A glutamine on one of the target's helices meets four residues of the antibody light chain at once, two through packing and two through backbone hydrogen bonds. The target is a DUF4250 domain-containing protein from Gammaproteobacteria, and the site runs from this helix across a neighbouring strand to acidic loops.

Target sequence: MLSKNNIDTIDINILISVVNMKLRNDYRSLETLCSSFEIDQQCLITRLAKEGYVYDEEHKHFYHPEK

The binder is an antibody Fv, starting from: VH: QVQLVQSGAEVKKPGASVKVSCKASGYTFTRYMINWVRQATGQGLEWMGWIDPRDGGTGYAQKFQGRVTMTRNTSISTAYMELSSLRSEDTAVYYCARGGPGRLNLALVYWGQGTTVTVSS VL: QSVLTQPPSVSAAPGQKVTISCSGSSSDFEFLIISWYQQLPGTAPKLLIYDDKQRLSGIPDRFSGSKSGTSATLGITGLQTGDEADYYCGTLYYNGRNSWVFGGGTKLTVL

Backbone model:
């Protein structure tokens, strides 16, 4: 479950799957998702970027260029 | 080995446009964004924007919004940056740069050699 | 205002140690990941340090990075005249879109 209390500690594979699912199904933007869960946008971007994931602003998802 | 090779120096008059090219080799061009960064003489690095070669999507720094256009041609693995309505303060060296794989995506690992654009009357 | 602030210059003698700071005043700084670049006169920037403290392959271990709180630091030991350059910190910054932000740069003079 996404929350401001676990964004730094949630398993990365769970984080990417949940975030992409919510961006696809429930939210129209990263801003809206982050504000709804009270998550710092920079923290989320950086956490996923450390694992090689890049935010695609046009298609509203995180993807890994090498995967 | 990853290389970014840029087009040659340009001299332009105020009000003109310039288009700088950045030819990529040594990797799958569509997998990585190309960033454009400029540097006026004696000044710091100034990020201008990025292009995603996969779909042509772009993100521009607010300062350049409306004057910059970034494009690419995937068949020749080349990115372009066009800056219009040039002024003397646009005199700078223009660089293309790319992030790395994995954690290196948090840094600009590969840089072109730079393209000097001089705007003078 | 600048997201990343660097001193305009630092200097030290050959063989000595110098540190270059990169600071931010916002709460976002703890979430930023800092990279460091060396720019020798007339050349493109060259990545030294990524992910706050990781040296790029081929960079000598006398270059080091660290980060805490609201500040990041590039350390250079055993200074050589060839280290005389401009040094930049940089970060990927999200403010409605992915963007890159650089500090203003620090000129290192080796006296």
């Amino acid at each position: 479950m996404l929350s401001k209390n676990n964004i730094d500690t949630i398993d990365i594979n769970i984080l990417i799957s949940v975030v992409n699912m919510k961006l696809r199904n429930d939210y129209r933007s990263l801003e809206t998702l982050c504000s709804s869960f009270e998550i710092d946008q920079q923290c989320l971007i950086t956490r996923l970027a450390k694992e090689g994931y890049v935010y695609d602003e046009e298609h509203k998802h995180f993807y890994h260029p090498e995967k | 080995q990853v290389q970014l090779v840029q087009s040659g120096a340009e001299v332009k008059k105020p009000g003109a446009s310039v288009k700088v090219s950045c030819k990529a080799s040594g990797y799958t061009f569509t997998r990585y964004m190309i960033n454009w960064v400029r540097q006026a003489t004696g000044q710091g690095l100034e990020w201008m924007g990025w292009i995603d070669p996969r779909d042509g999507g772009t993100g521009y720094a607010q300062k350049f919004q409306g004057r910059v256009t970034m494009t690419r041609n995937t068949s020749i693995s080349t990115a372009y940056m066009e800056l219009s309505s040039l002024r003397s303060e646009d005199t700078a060296v223009y660089y293309c740069a790319r992030g790395g794989p994995g954690r290196l995506n948090l840094a600009l690992v590969y840089w072109g050699q730079g393209t000097t654009v001089t705007v003078s009357s | 205002q600048s997201v990343l602030t660097q001193p305009p210059s630092v200097s030290a003698a050959p063989g000595q140690k110098v540190t270059i700071s990169c600071s931010g005043s916002s709460s976002d700084f703890e979430f930023l990941i800092i990279s460091w670049y060396q720019q020798l006169p007339g050349t493109a920037p060259k990545l030294l340090i990524y992910d706050d403290k990781q040296r790029l392959s081929g960079i000598p271990d006398r270059f080091s990075g660290s980060k805490s709180g609201t500040s990041a630091t590039l350390g250079i030991t055993g200074l050589q005249t060839g280290d005389e350059a401009d040094y930049y910190c940089g970060t990927l910054y999200y403010n409605g879109r992915n963007s890159w932000v650089f500090g203003g740069g620090t000129k290192l003079t080796v006296l």

Every structure and effect described here is a prediction, with no binding measurements behind it. Binder residues are marked HC (heavy chain) or LC (light chain), and unmarked residues belong to the target. Numbering is sequential along each chain and follows no antibody scheme. Each mutant is compared with its parent, the best design up to that point.

## LC D28L

LC D28L is predicted to bind far worse. The CDR-L1 aspartate lies near target D40, where the like charges should repel, yet replacing it with leucine leaves no reliable model of the complex. The parent's contacts do not explain the loss.

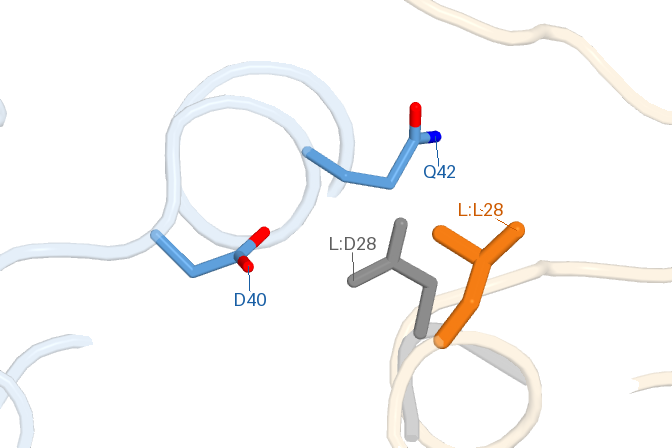
LC D28L beside target D40 and Q42, with the old side chain gray, the new one orange and target residues blue. Dashes in these pictures mark polar contacts in a single prediction; the text follows the consensus of the predictions, so the two can differ.

## LC Y94V

With LC Y94V, predicted affinity decreases sharply. This CDR-L3 tyrosine rests against target L30, Q41, I45 and Y55, and its backbone hydrogen bonds to Q42. The mutant cannot be placed with confidence, but valine is probably too short to cover this largely hydrophobic patch.

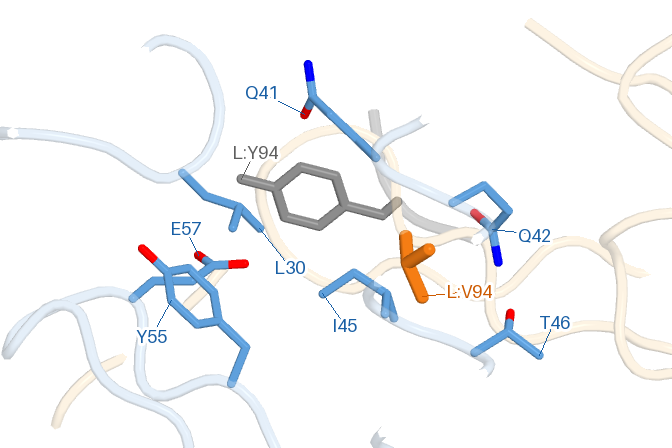
LC Y94V laid onto the parent's pose, among target L30, Q41, Q42, I45 and Y55.

## HC R54N/LC Y93H

The double mutant HC R54N/LC Y93H is predicted to bind much worse. In the parent, HC R54 of CDR-H2 lies against target Y63, while LC Y93 of CDR-L3 only grazes Q42. The mutant's binding geometry is uncertain, and the loss cannot be assigned to either mutation.

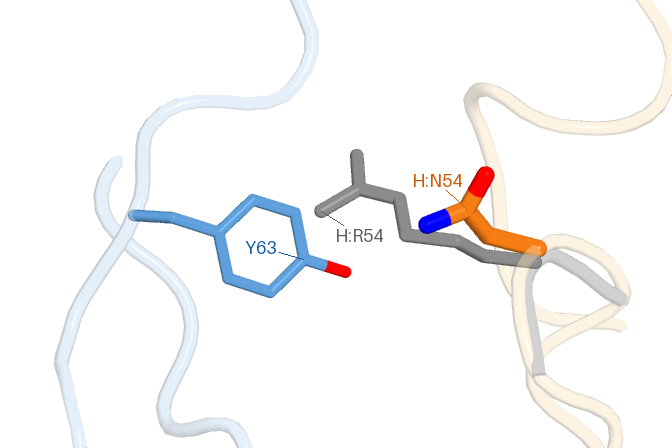
HC R54N laid onto the parent's pose, next to target Y63.

## LC N98R

Predicted affinity decreases with LC N98R. The CDR-L3 asparagine hydrogen bonds to the backbone of target Y55, and its own backbone bonds to E57. No dependable pose emerges for arginine, which may fit poorly where the two backbones run so close.

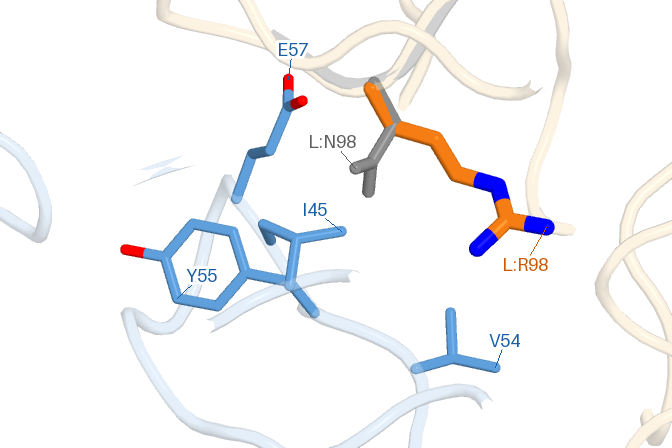
LC N98R superimposed on the parent's pose, with target I45, V54, Y55 and E57.

## LC I33V/N98Y

LC I33V/N98Y leaves predicted affinity about the same. In CDR-L1, valine only brushes target T46 and K50, where isoleucine packs. The tyrosine keeps the hydrogen bonds to target Y55 and E57 and adds packing against I45, V54 and Y55. The mutations may each be neutral or may offset one another, and neither is kept.

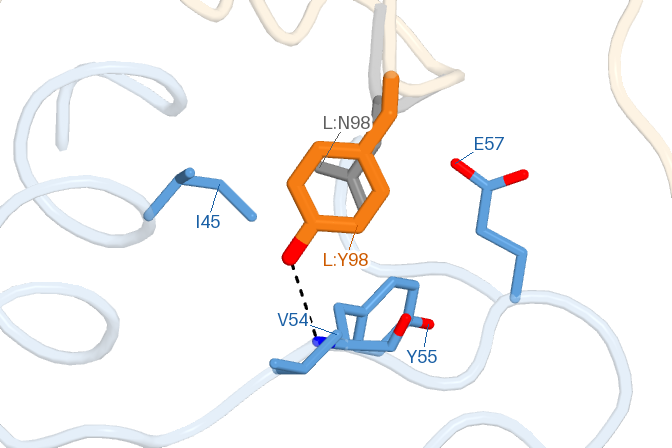
LC N98Y with target I45, V54, Y55 and E57.

## HC N105Q

HC N105Q is predicted to bind worse. The CDR-H3 asparagine sits against target A49 and hydrogen bonds to its backbone. Glutamine offers the same amide one carbon farther out, so the loss suggests that reach matters, though the modelled complex is too uncertain to confirm this.

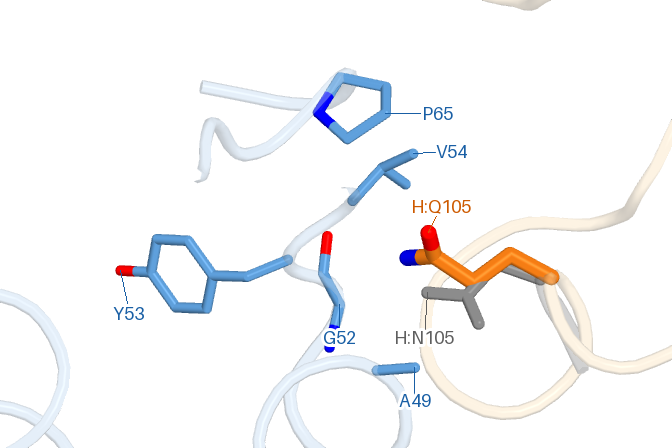
HC N105Q near target A49, G52, Y53 and V54.

## LC D28H/L32A

For LC D28H/L32A, predicted affinity decreases. These CDR-L1 mutations remove both the negative charge near target D40 and a leucine that leans on Q42. Lost packing could outweigh any relief of repulsion, but the pose is unreliable and the two effects cannot be separated.

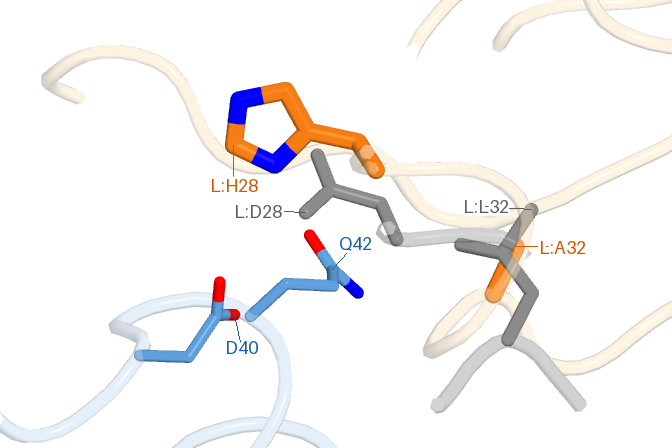
LC D28H/L32A with target D40 and Q42.

## HC D55N

HC D55N is predicted to bind about as well as the parent. The CDR-H2 aspartate packs and hydrogen bonds with target H59, but also lies near the acidic D56 and E58. Asparagine sheds the charge and keeps only faint contact with D56 and H59, so benefit and cost plausibly cancel. The parent stays.

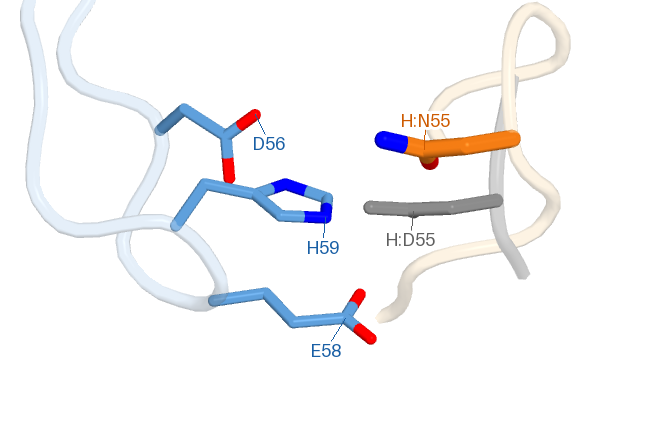
HC D55N beside target D56, E58 and H59.

## LC F31R

The LC F31R mutant is predicted to bind worse. The CDR-L1 phenylalanine covers target D40, Q42 and C43, with a backbone hydrogen bond to T46. Arginine could in principle pair with D40, but no well-defined complex results. The flat ring probably suits this surface better than a flexible, charged chain.

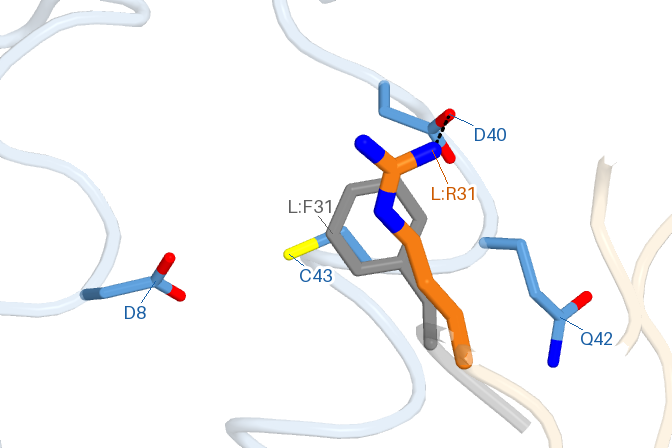
LC F31R with target D8, D40, Q42 and C43.

## HC D55Y/LC Y94W

Predicted affinity increases with HC D55Y/LC Y94W, which becomes the parent. HC Y55 rests on target H59 without bringing a negative charge near D56 and E58. LC W94 retains the old tyrosine's contacts, extends its packing to Q42 and E57, and hydrogen bonds to Q41. Reduced repulsion and broader aromatic coverage may both help, but neither mutation is tested alone.

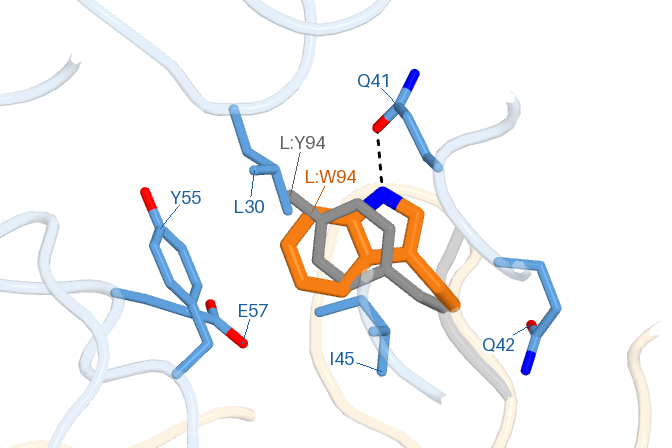
LC Y94W among target L30, Q41, Q42, I45, Y55 and E57.

## HC L106V

HC L106V makes little difference to predicted affinity and is not kept. The CDR-H3 leucine touches target A49 and K50, whereas valine reaches only A49. Other contacts shift too, including loss of the salt bridge from HC R31 to E66, yet the shorter hydrophobic side chain appears tolerated.

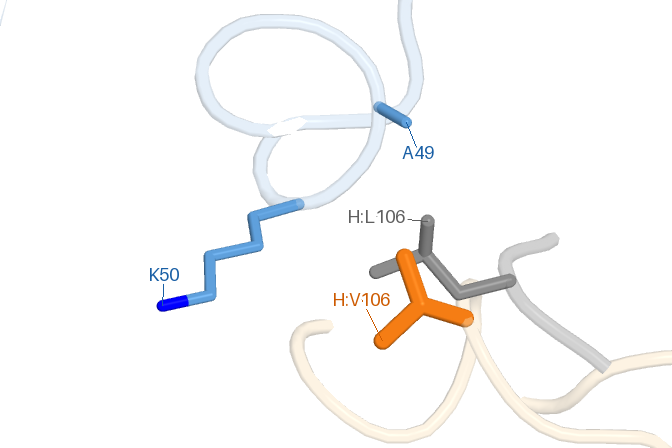
HC L106V with target A49 and K50.

## LC N98Y

On its own in this parent, LC N98Y is predicted to bind worse. Tyrosine again packs against target I45, V54 and Y55 and bonds to the Y55 backbone, but now the backbone hydrogen bond to E57 disappears. HC R31 loses its salt bridge, and HC R54 and HC Y55 lose their packing. The ring may crowd the patch it shares with LC W94 and shift the Fv.

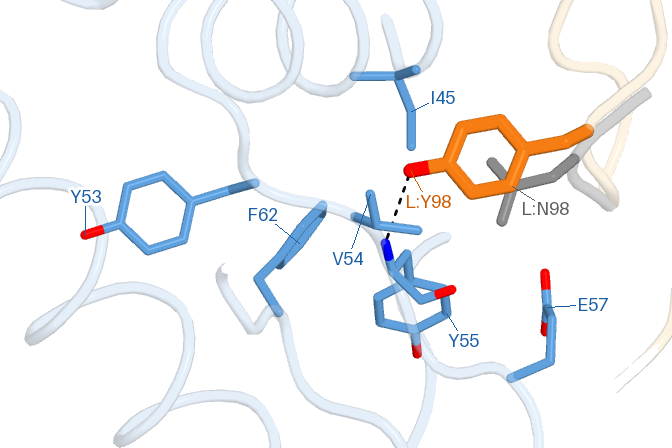
LC N98Y near target I45, V54, Y55, E57 and F62.

## HC N105H

HC N105H brings a large decrease in predicted affinity. Asparagine bonds to the backbone of target A49, while the histidine mutant has no trustworthy pose. Taken with the glutamine result, this suggests a tight space that favors a small amide over larger polar groups.

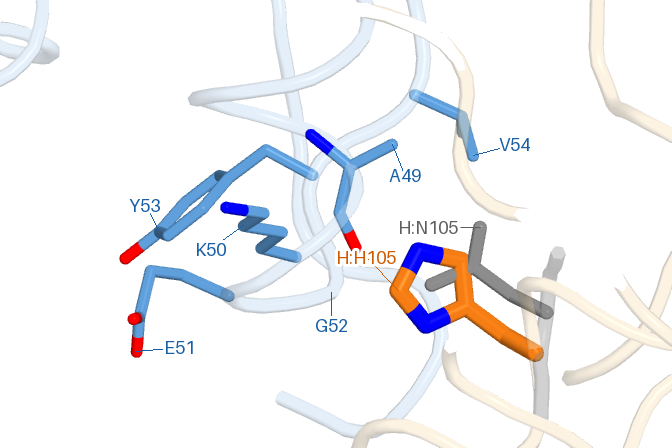
HC N105H beside target residues A49 through V54.

## HC R54K

HC R54K is predicted to bind far worse. In this parent the arginine forms a salt bridge with target D56 as well as lying against Y63. Lysine keeps the charge but yields no settled complex. Arginine's flat guanidinium group, which both lysine and asparagine lack, may be needed to engage the acid and the ring together.

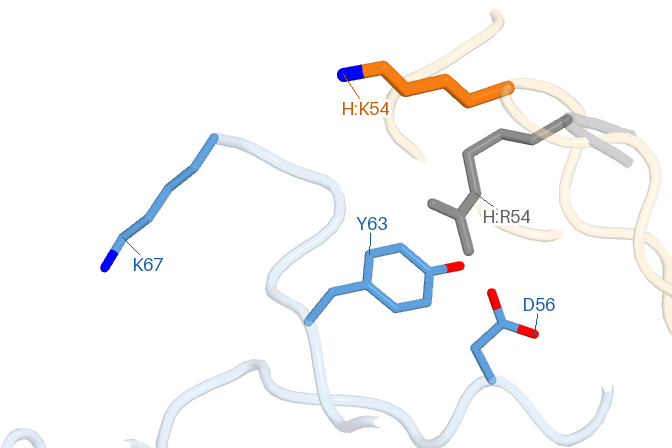
HC R54K with target D56, Y63 and K67.

## LC D28K

With LC D28K, predicted affinity increases greatly, and the mutation is carried forward. The aspartate has no stable target contact in this parent, whereas lysine forms a salt bridge with D40. CDR-H3 also gains contacts: HC R103 pairs with E51 and bonds to the K50 backbone, and HC N105 bonds to the G52 backbone. Given the earlier leucine and histidine mutants, the benefit probably comes from supplying a full positive charge, beyond simply removing the acid.

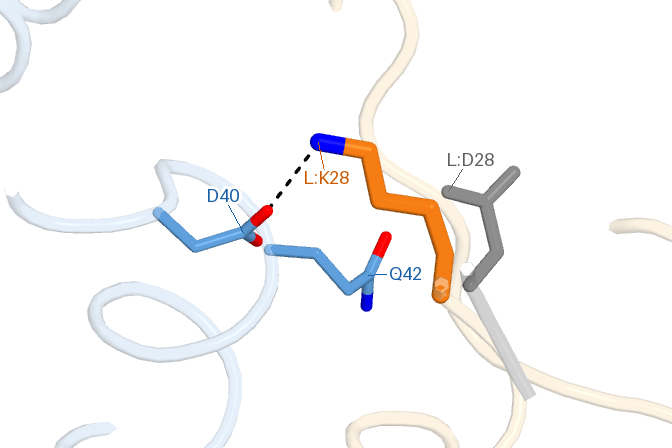
LC D28K beside target D40 and Q42.

## HC R103Y/LC N98Y

Predicted affinity decreases steeply for HC R103Y/LC N98Y. HC Y103 avoids the like charge of target K50, but loses the bond to its backbone and trades the E51 salt bridge for a hydrogen bond. LC Y98 gains packing on I45, V54 and Y55 while giving up the contacts with E57. Polar links from CDR-H1 to E66 also vanish. Either mutation, or both, could be responsible.

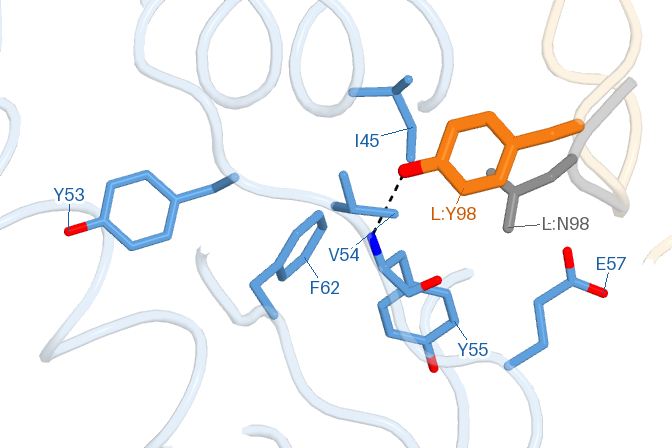
LC N98Y with target I45, Y53, V54, Y55 and E57.

## HC M33R

HC M33R is predicted to bind better and joins the parent. The CDR-H1 methionine only skims target V54 and Y55. Arginine hydrogen bonds to the target Y55 backbone and forms a salt bridge with E57, while LC R97 loses its own bridge to that residue. A long cationic side chain seems to make better use of this acidic stretch.

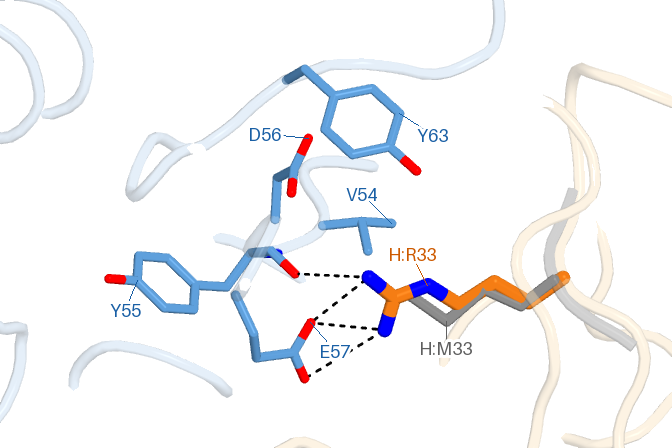
HC M33R near target V54, Y55, D56, E57 and Y63.

## LC I33A

LC I33A increases predicted affinity and is kept. Isoleucine presses against target T46 and K50, while alanine makes only glancing contact with T46. LC D51 in CDR-L2 now forms a salt bridge with K50, suggesting that the smaller side chain makes room for the pair. HC N105 also exchanges its packing on A49 for a hydrogen bond to the Y53 backbone.

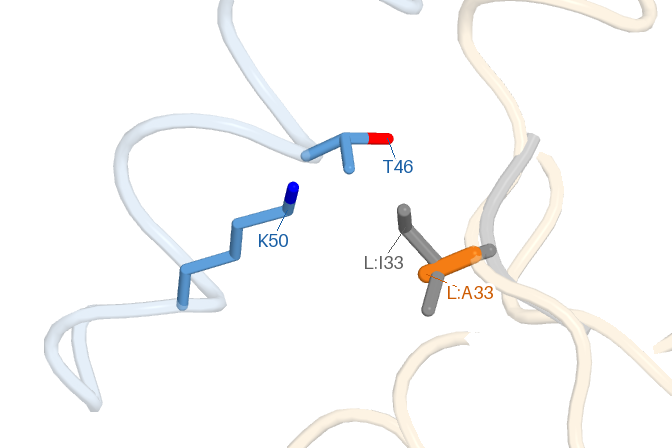
LC I33A with target T46 and K50.

## The resulting design

The best design carries HC M33R/D55Y and LC D28K/I33A/Y94W, and is predicted to bind far better than the start, with a confidently modelled interface.

Final sequence: VH: QVQLVQSGAEVKKPGASVKVSCKASGYTFTRYRINWVRQATGQGLEWMGWIDPRYGGTGYAQKFQGRVTMTRNTSISTAYMELSSLRSEDTAVYYCARGGPGRLNLALVYWGQGTTVTVSS VL: QSVLTQPPSVSAAPGQKVTISCSGSSSKFEFLAISWYQQLPGTAPKLLIYDDKQRLSGIPDRFSGSKSGTSATLGITGLQTGDEADYYCGTLYWNGRNSWVFGGGTKLTVL

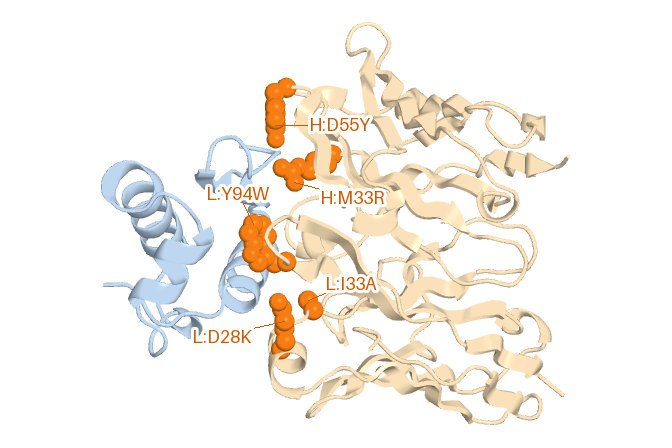
The whole final complex, with the target pale blue, the binder pale orange and side chains that differ from the start as orange spheres.

## What the target wants

Around the helix bearing target Q42, the predictions favor aromatic side chains: phenylalanine at LC 31 and a large ring at LC 94, spread over L30, I45 and Y55. Farther along, they favor alanine at LC 33, which appears to let LC D51 reach K50, and leucine or valine at HC 106 against A49.

The target's acidic residues generally call for positive partners: HC R31 for E66, HC R33 for E57 and HC R103 for E51. Lysine is favored at LC 28 near D40, although the final model shows it packing against Q42 without the salt bridge. Arginine is likewise preferred at HC 54, though its contacts do not persist in that model. An uncharged tyrosine suits HC 55, against E58 and H59.

Where the binder hydrogen bonds to the target's backbone through HC 105 and LC 98, the predictions favor asparagine. They argue against enlarging either residue, shrinking LC 94 to valine, or putting leucine at LC 28. Positive charge also needs a suitable shape and place, since arginine at LC 31 or LC 98 and lysine at HC 54 all decrease predicted affinity.